# Minibinder design against a DUF2867 domain-containing protein from Bacteroidia

The starting design was a 73-residue minibinder that lay across the target with its first two helices and the loops around them.

Target sequence: MIKKTNSIPENSILRIKEKPFHYVDSFQSEVLDKSKEWSISELLAVFMSSGPRWANVLMEIRNKTVRLLGLKAANTNQAAPSIRDIENCVAGDSLGIFKVHDKSKNEVLMGEYDKHLNFMVSFLSTPPSTKDEKQIFSITTAVHFNNIAGRLYFLPVKPFHKLLIYYNLKKAMKVIKAK

Starting binder: SRRLFSSSSSSSSSGYSFFLNKAYGWLEFPDGGSDRDSYSESSRRFRREWERRRDRYRNDPAFRELVLERNRQ

Structure prediction before any mutation:
Amino acid sequence: MIKKTNSIPENSILRIKEKPFHYVDSFQSEVLDKSKEWSISELLAVFMSSGPRWANVLMEIRNKTVRLLGLKAANTNQAAPSIRDIENCVAGDSLGIFKVHDKSKNEVLMGEYDKHLNFMVSFLSTPPSTKDEKQIFSITTAVHFNNIAGRLYFLPVKPFHKLLIYYNLKKAMKVIKAK
Amino acid sequence: SRRLFSSSSSSSSSGYSFFLNKAYGWLEFPDGGSDRDSYSESSRRFRREWERRRDRYRNDPAFRELVLERNRQ
Repeated sequence: MIKKTNSIPENSILRIKEKPFHYVDSFQSEVLDKSKEWSISELLAVFMSSGPRWANVLMEIRNKTVRLLGLKAANTNQAAPSIRDIENCVAGDSLGIFKVHDKSKNEVLMGEYDKHLNFMVSFLSTPPSTKDEKQIFSITTAVHFNNIAGRLYFLPVKPFHKLLIYYNLKKAMKVIKAK
Repeated sequence: SRRLFSSSSSSSSSGYSFFLNKAYGWLEFPDGGSDRDSYSESSRRFRREWERRRDRYRNDPAFRELVLERNRQ
């Protein structure tokens, strides 16, 4: 079962920020494989490769819309990283459109700085504290708006962002369960 | 800084779809991206402040304990 909050997980590096982000959401799910504790790199690799196919259709609709407004479409044809790339990445490396800002045993922080808005994404594993508890995988998105155009752009984007993350996480957890 | 995909391999992840770009590509503002001319002073200030605080948190145990205590309150 996926739980959604608007707060940063207690054990995330994002909690160190002095002033609050302007927008936060966090989606989390139990990892339904009791045979091992999954590394954060393994969880991220499954997440990156497990999104629903209809996400492609939504991205194409978005790109057509922005082209009609005379704006630049997003590049959707980049190759996916391998699990080795994710395991070996360090702060300063890029994975797709994201820069890796920080990496620890249980967390990968990624994101992008931009003229209109900055966003950060935390992929966080919370190990089980007892044998009866399950490992938790959390995906937190935090946004800082740099101008009104960024804030206005985010308003219609927000529901699509949340939908995409929810179903991407749902499918990733199904893949893990089937193993 | 290194780029793991553009610098070292022509391999496609056959059987993979890179849904992370599609899930988060929506957050990218559609005006041509991240070159030097697209950064604002607000964006640069945010970046400097975050990076300084992250580095201090990682490298200074006394500061790390101060932050953790603040966050408990």

All structures and mutation effects described here were computed rather than measured.

In helix 1, binder Leu20, Tyr24, Trp26 and Leu27 rested on a largely hydrophobic surface that included target Phe98, Phe123, Phe154 and Val157. The next loop passed target His116 and Tyr153. Helix 2 placed binder Phe46 and Trp50 near target Tyr113 and Met120, and binder Arg53 and Arg58 formed salt bridges with target Glu18 and Asp102, respectively.

## Step 1: Phe5Tyr, Phe18Asn and Trp50Phe

Binder Phe5 only grazed the target, Phe18 lay against target Met48 and Ala79 to Pro81, and Trp50 covered a patch including target Leu14, Ile16, Leu109 and Met120. The modelled interface improved, and this variant became the working design.

Tyr5 settled against target Ala79 to Pro81, Asn18 made a backbone hydrogen bond with target Gln78, and Phe50 kept most of the tryptophan's hydrophobic partners. Binder Glu51 also gained a hydrogen bond to target Tyr113. No single mutation could be credited.

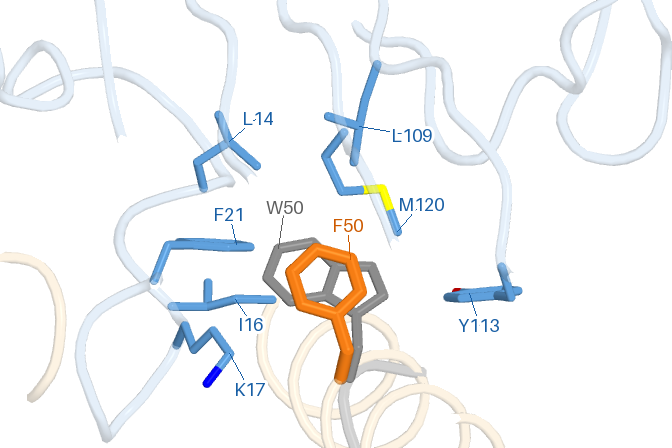
Trp50Phe near target Leu14, Ile16, Leu109 and Met120, with the old side chain gray, the new one orange and target residues blue. These views use one predicted model apiece and draw its polar contacts as dashes; the discussion ignores those that don't recur across predictions.

## Step 2: Phe46Ile and Arg47Phe

In helix 2, Phe46 touched target Lys17, Phe21, Tyr113, Asn118 and His144, while Arg47 leaned on target Tyr113. The predicted effect was strongly negative, and both mutations were dropped.

Ile46 reached only target Tyr113, and Phe47 met target His101. A short, branched side chain probably could not fill the ring's site, although the arginine's removal may also have mattered.

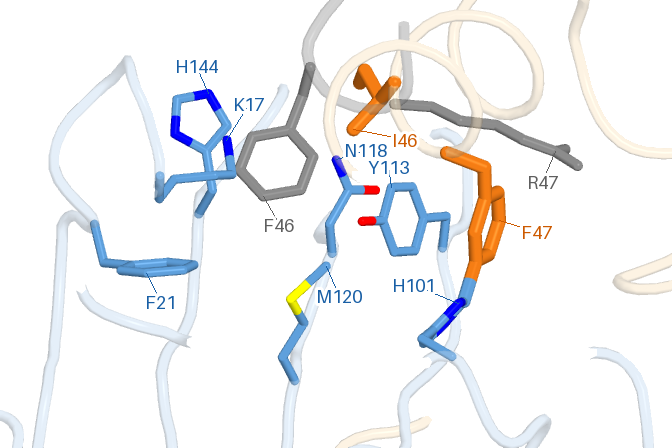
Phe46Ile and Arg47Phe with target Phe21, His101, Tyr113 and His144.

## Step 3: Ser40Thr and Phe46Asn

Loop residue Ser40 hydrogen-bonded to the backbone of target Lys115, and Phe46 lay between target Phe21 and Tyr113. The modelled interface deteriorated sharply, so the working design stood.

Thr40 found no stable partner, Asn46 retained only target Tyr113, and binder Ser42 lost target Asn146. A small amide seemed a poor substitute for the ring, but either mutation could have contributed.

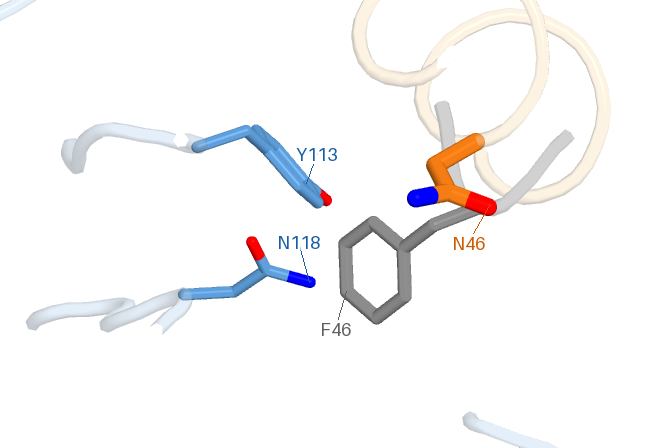
Phe46Asn near target Tyr113 and Asn118, with the old binder overlaid on the new pose.

## Step 4: Tyr16Glu

Tyr16, in the loop before helix 1, shared a backbone hydrogen bond with target Ala80. The modelled interface was essentially unchanged, and tyrosine stayed.

Glu16 made the same bond, which suggested that the main chain mattered more here than the side chain.

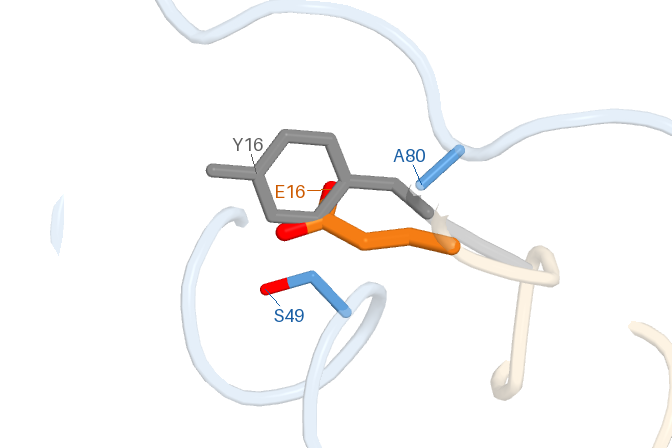
Tyr16Glu beside target Ser49 and Ala80.

## Step 5: Tyr24Phe and Phe29Thr

Tyr24 sat among target Phe98, Val121 and Ile165 and hydrogen-bonded to target Thr141. Phe29 lay across target His116, Ala149, Gly150 and Tyr153. Together the mutations had a negative predicted effect and were discarded.

Phe24 remained among hydrophobic residues but lacked the hydroxyl for that bond. Thr29 gained a hydrogen bond to target Asp114 while leaving target Ala149 and Gly150. Either loss could explain the result.

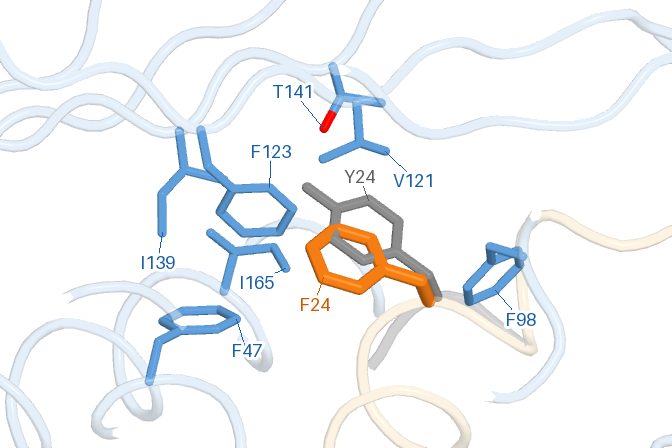
Tyr24Phe among target Phe98, Val121, Thr141 and Ile165.

## Step 6: Arg2Asp and Phe50Tyr

Arg2 brushed target Gly92 and Ser94, while Phe50 contacted target Leu14, Ile16, Leu109 and Met120. The modelled interface deteriorated greatly, and neither mutation was kept.

Asp2 had no lasting contact, Tyr50 lost target Leu14, and binder Glu51 lost target Tyr113. Since Arg2 had touched so little, a hydroxyl entering the hydrophobic patch was the likelier cause.

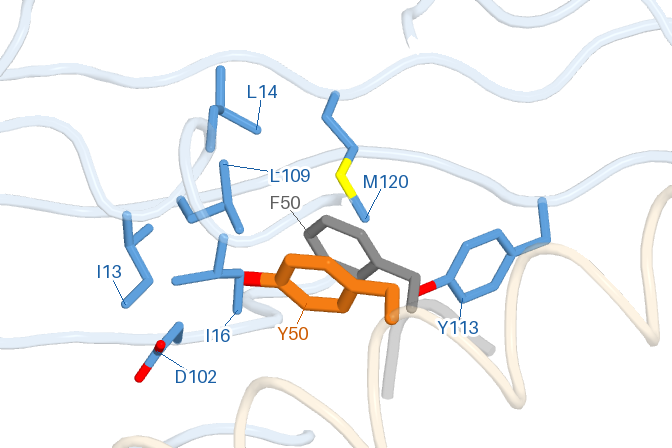
Phe50Tyr near target Leu14, Ile16, Leu109 and Met120.

## Step 7: Ala23Glu

Ala23, in helix 1, made only glancing contact with target Leu164 and Ile165. The predicted effect was neutral, and alanine was retained.

Glu23 lay against target Leu164 and hydrogen-bonded to target Asn168. The cost of taking a charged group partly out of water may have offset these gains.

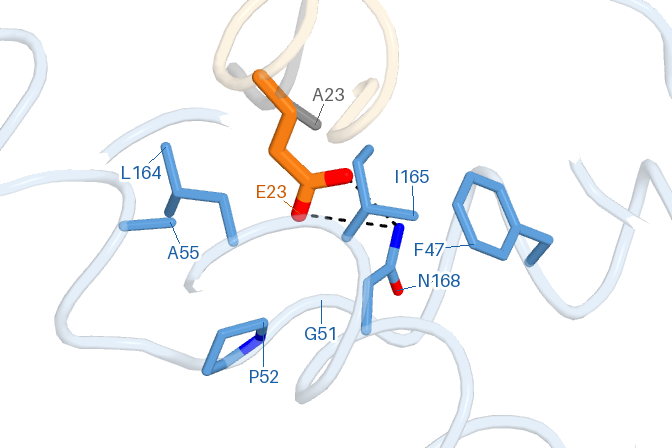
Ala23Glu beside target Leu164, Ile165 and Asn168.

## Step 8: Tyr39Trp

Tyr39, in the loop before helix 2, rested on target Tyr113. The predicted effect was positive, and Trp39 joined the working design.

Tryptophan touched target Tyr113 and Asp114 and hydrogen-bonded to the former's backbone. Nearby, binder Gly33 and Ser34 gained hydrogen bonds with target Lys115 and Glu112, respectively. The larger ring and its NH donor probably helped seat the loop.

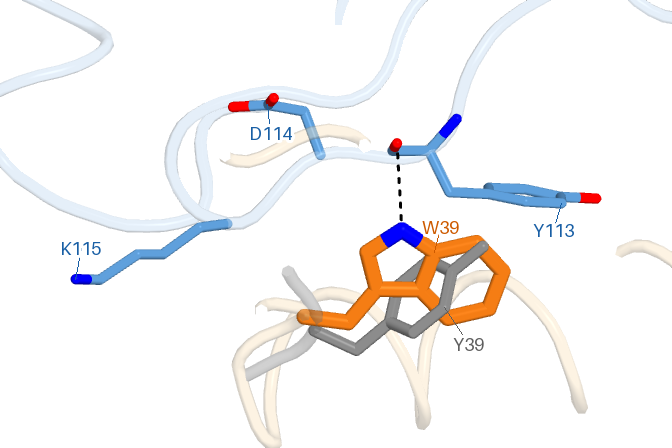
Tyr39Trp against target Tyr113, Asp114 and Lys115.

## Step 9: Ser17Phe and Glu28Gln

Ser17 scarcely touched the target. Glu28 hydrogen-bonded through its backbone to target Arg62 and Tyr153, with its negative charge close to target Glu112. The modelled interface held level, and the pair was not adopted.

Phe17 reached target Asn56, and Gln28 replaced the charge repulsion with a hydrogen bond. However, binder Lys22 and Ser34 lost their hydrogen bonds to target Asn56 and Glu112, respectively, so gains and losses may have cancelled.

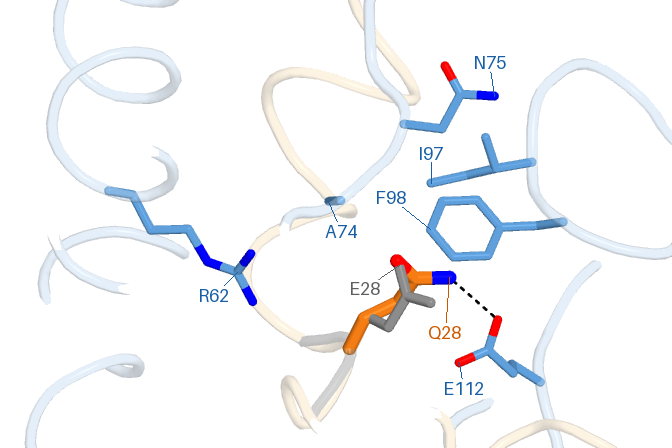
Glu28Gln near target Arg62, Phe98 and Glu112.

## Step 10: Lys22Gln and Arg47Ala

Lys22 hydrogen-bonded to target Asn56 and touched target Met59 and Thr76, while Arg47 lay along target Tyr113. A large deterioration of the modelled interface followed, and both were rejected.

Gln22 kept the hydrogen bond but shifted to target Gly51 and Ala55, and Ala47 still touched target Tyr113. Binder Phe19 and Asn21 also lost contacts, hinting that helix 1 was disturbed. The contacts did not fully explain so large an effect.

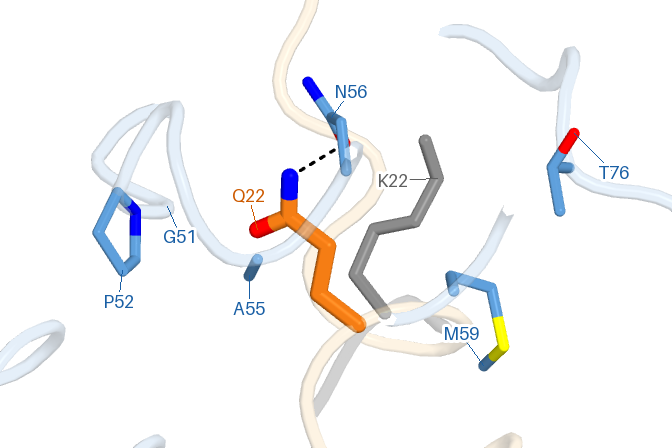
Lys22Gln among target Ala55, Asn56, Met59 and Thr76.

## Step 11: Ser17Phe, Asp31Gly and Ser34Arg

Ser17 had little contact, Asp31 hydrogen-bonded to target His116 close to the similarly charged target Asp114, and Ser34 hydrogen-bonded to target Glu112 and Asp114. The predicted effect was negligible, leaving the working design as it was.

Phe17 again met target Asn56, and Arg34 formed a salt bridge with target Glu112. Gly31 shed both the repulsion and the hydrogen bond, perhaps also loosening the loop. Better charge pairing brought no net benefit in this combination.

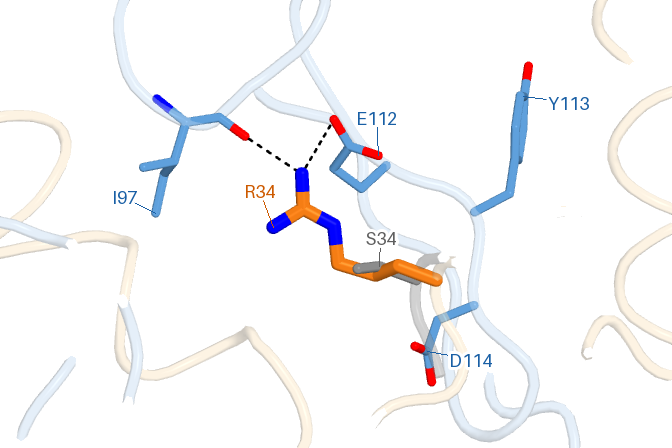
Ser34Arg near target Ile97, Glu112 and Asp114.

## Step 12: Phe29Ile and Phe50Tyr

Phe29 spanned target His116, Ala149, Gly150 and Tyr153, and Phe50 occupied the patch around target Leu109. The predicted effect was severely negative, and both phenylalanines stayed.

Ile29 lost target Ala149 and Gly150, as threonine had. Tyr50 hydrogen-bonded to target Asp102 but left target Leu14 and Ile16. This echoed step 6 and strengthened the suspicion against the hydroxyl, though Tyr50 was never tested alone.

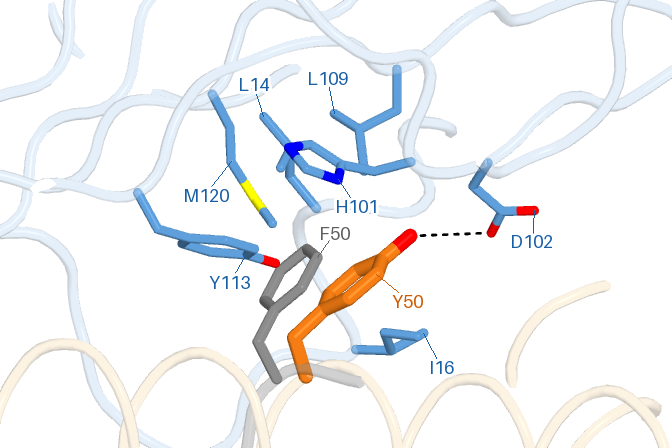
Phe50Tyr with target Leu14, Ile16, Asp102 and Leu109.

## Step 13: Asn21Pro

Asn21, early in helix 1, touched target Ile97 and hydrogen-bonded to its backbone. With proline the modelled interface deteriorated, so the mutation was set aside.

Pro21 kept the contact without the hydrogen bond, and binder Phe19 lost its backbone bond with target Met48. Proline's rigid ring and lack of a hydrogen-bond donor probably unsettled the start of the helix.

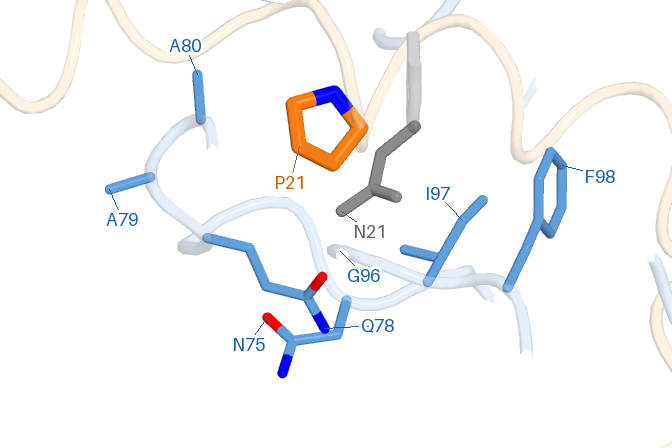
Asn21Pro beside target Gly96, Ile97 and Phe98.

## Step 14: Asn21Asp and Glu28Gln

Asn21 was bonded to the backbone of target Ile97, and Glu28 sat near the negative charge of target Glu112. This pair improved the modelled interface and was carried forward.

Asp21 preserved the hydrogen bond and added contacts with target Thr76 and Gly96, while Gln28 hydrogen-bonded to target Glu112. Aspartate often suits a helix's first turn, and glutamine removed a repulsion. Gln28 had given no gain alongside Phe17 in step 9, but neither mutation was isolated.

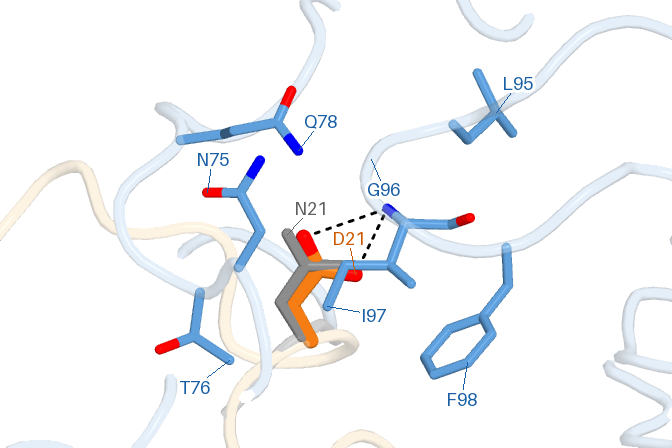
Asn21Asp near target Thr76, Gly96 and Ile97.

## Step 15: Phe46Ala

Phe46 still contacted target Lys17, Phe21, Tyr113, Asn118 and His144. Alanine had a strongly negative predicted effect and was not retained.

Only the contact with target Tyr113 survived, and binder Gly33 and Ser34 lost their backbone bonds to the target. This single mutation suggested that the ring also helped hold the preceding loop in place.

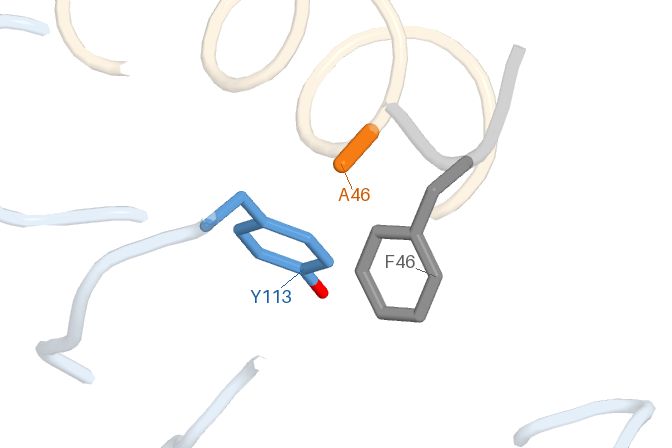
Phe46Ala near target Tyr113, with the old binder overlaid on the new pose.

## Step 16: Phe46Met

Methionine replaced the same ring between target Phe21 and Tyr113. The modelled interface deteriorated steeply, and Phe46 remained.

Met46 touched only target Tyr113, and binder Gly33, Ser34 and Ser40 lost hydrogen bonds. Hydrophobicity alone appeared insufficient at a site that probably needed a flat, rigid ring.

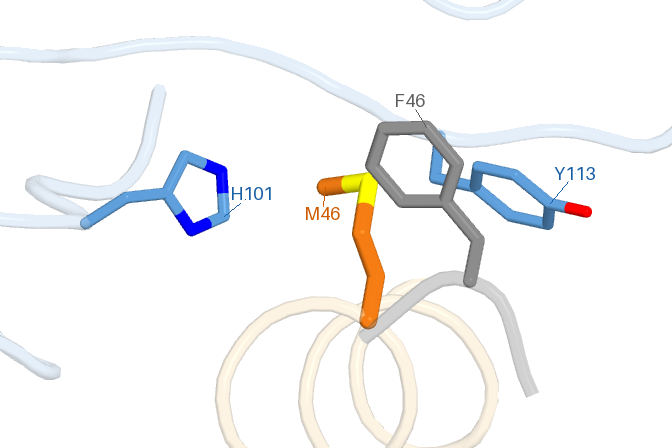
Phe46Met near target His101 and Tyr113, with the old binder overlaid on the new pose.

## The final design

The best design came from step 14 and carried Phe5Tyr, Phe18Asn, Asn21Asp, Glu28Gln, Tyr39Trp and Trp50Phe. Its modelled interface was confidently predicted and greatly improved over the start.

Final binder: SRRLYSSSSSSSSSGYSNFLDKAYGWLQFPDGGSDRDSWSESSRRFRREFERRRDRYRNDPAFRELVLERNRQ

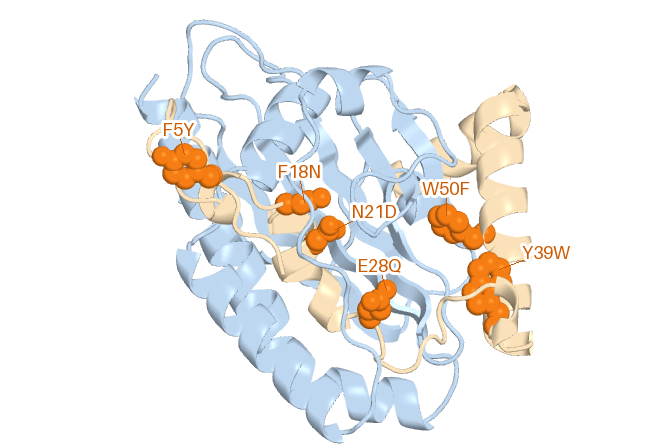
The final complex, with the target pale blue, the binder pale orange and the mutated side chains as orange spheres.

## What the target wants from a binder

The predictions most clearly favored phenylalanine at binder position 46, between target Phe21 and Tyr113, and tryptophan at 39, bonded to the backbone of target Tyr113. On evidence from combined mutations, they also favored Phe50 on the hydrophobic patch around target Leu109, Tyr24 bonded to target Thr141, and Phe29 against target Ala149 and Gly150. Binder Phe19, Leu20, Trp26 and Leu27 supplied much of the remaining hydrophobic contact but were never varied.

Among polar positions, the favored pairing was Asp21 at the backbone of target Ile97 with uncharged Gln28 beside target Glu112. Binder positions 16 and 23 tolerated glutamate without benefit. The predictions argued against non-aromatic residues at 46 and proline at 21 and, less certainly, against tyrosine at 50, smaller side chains at 29, and replacing Lys22 or Arg47.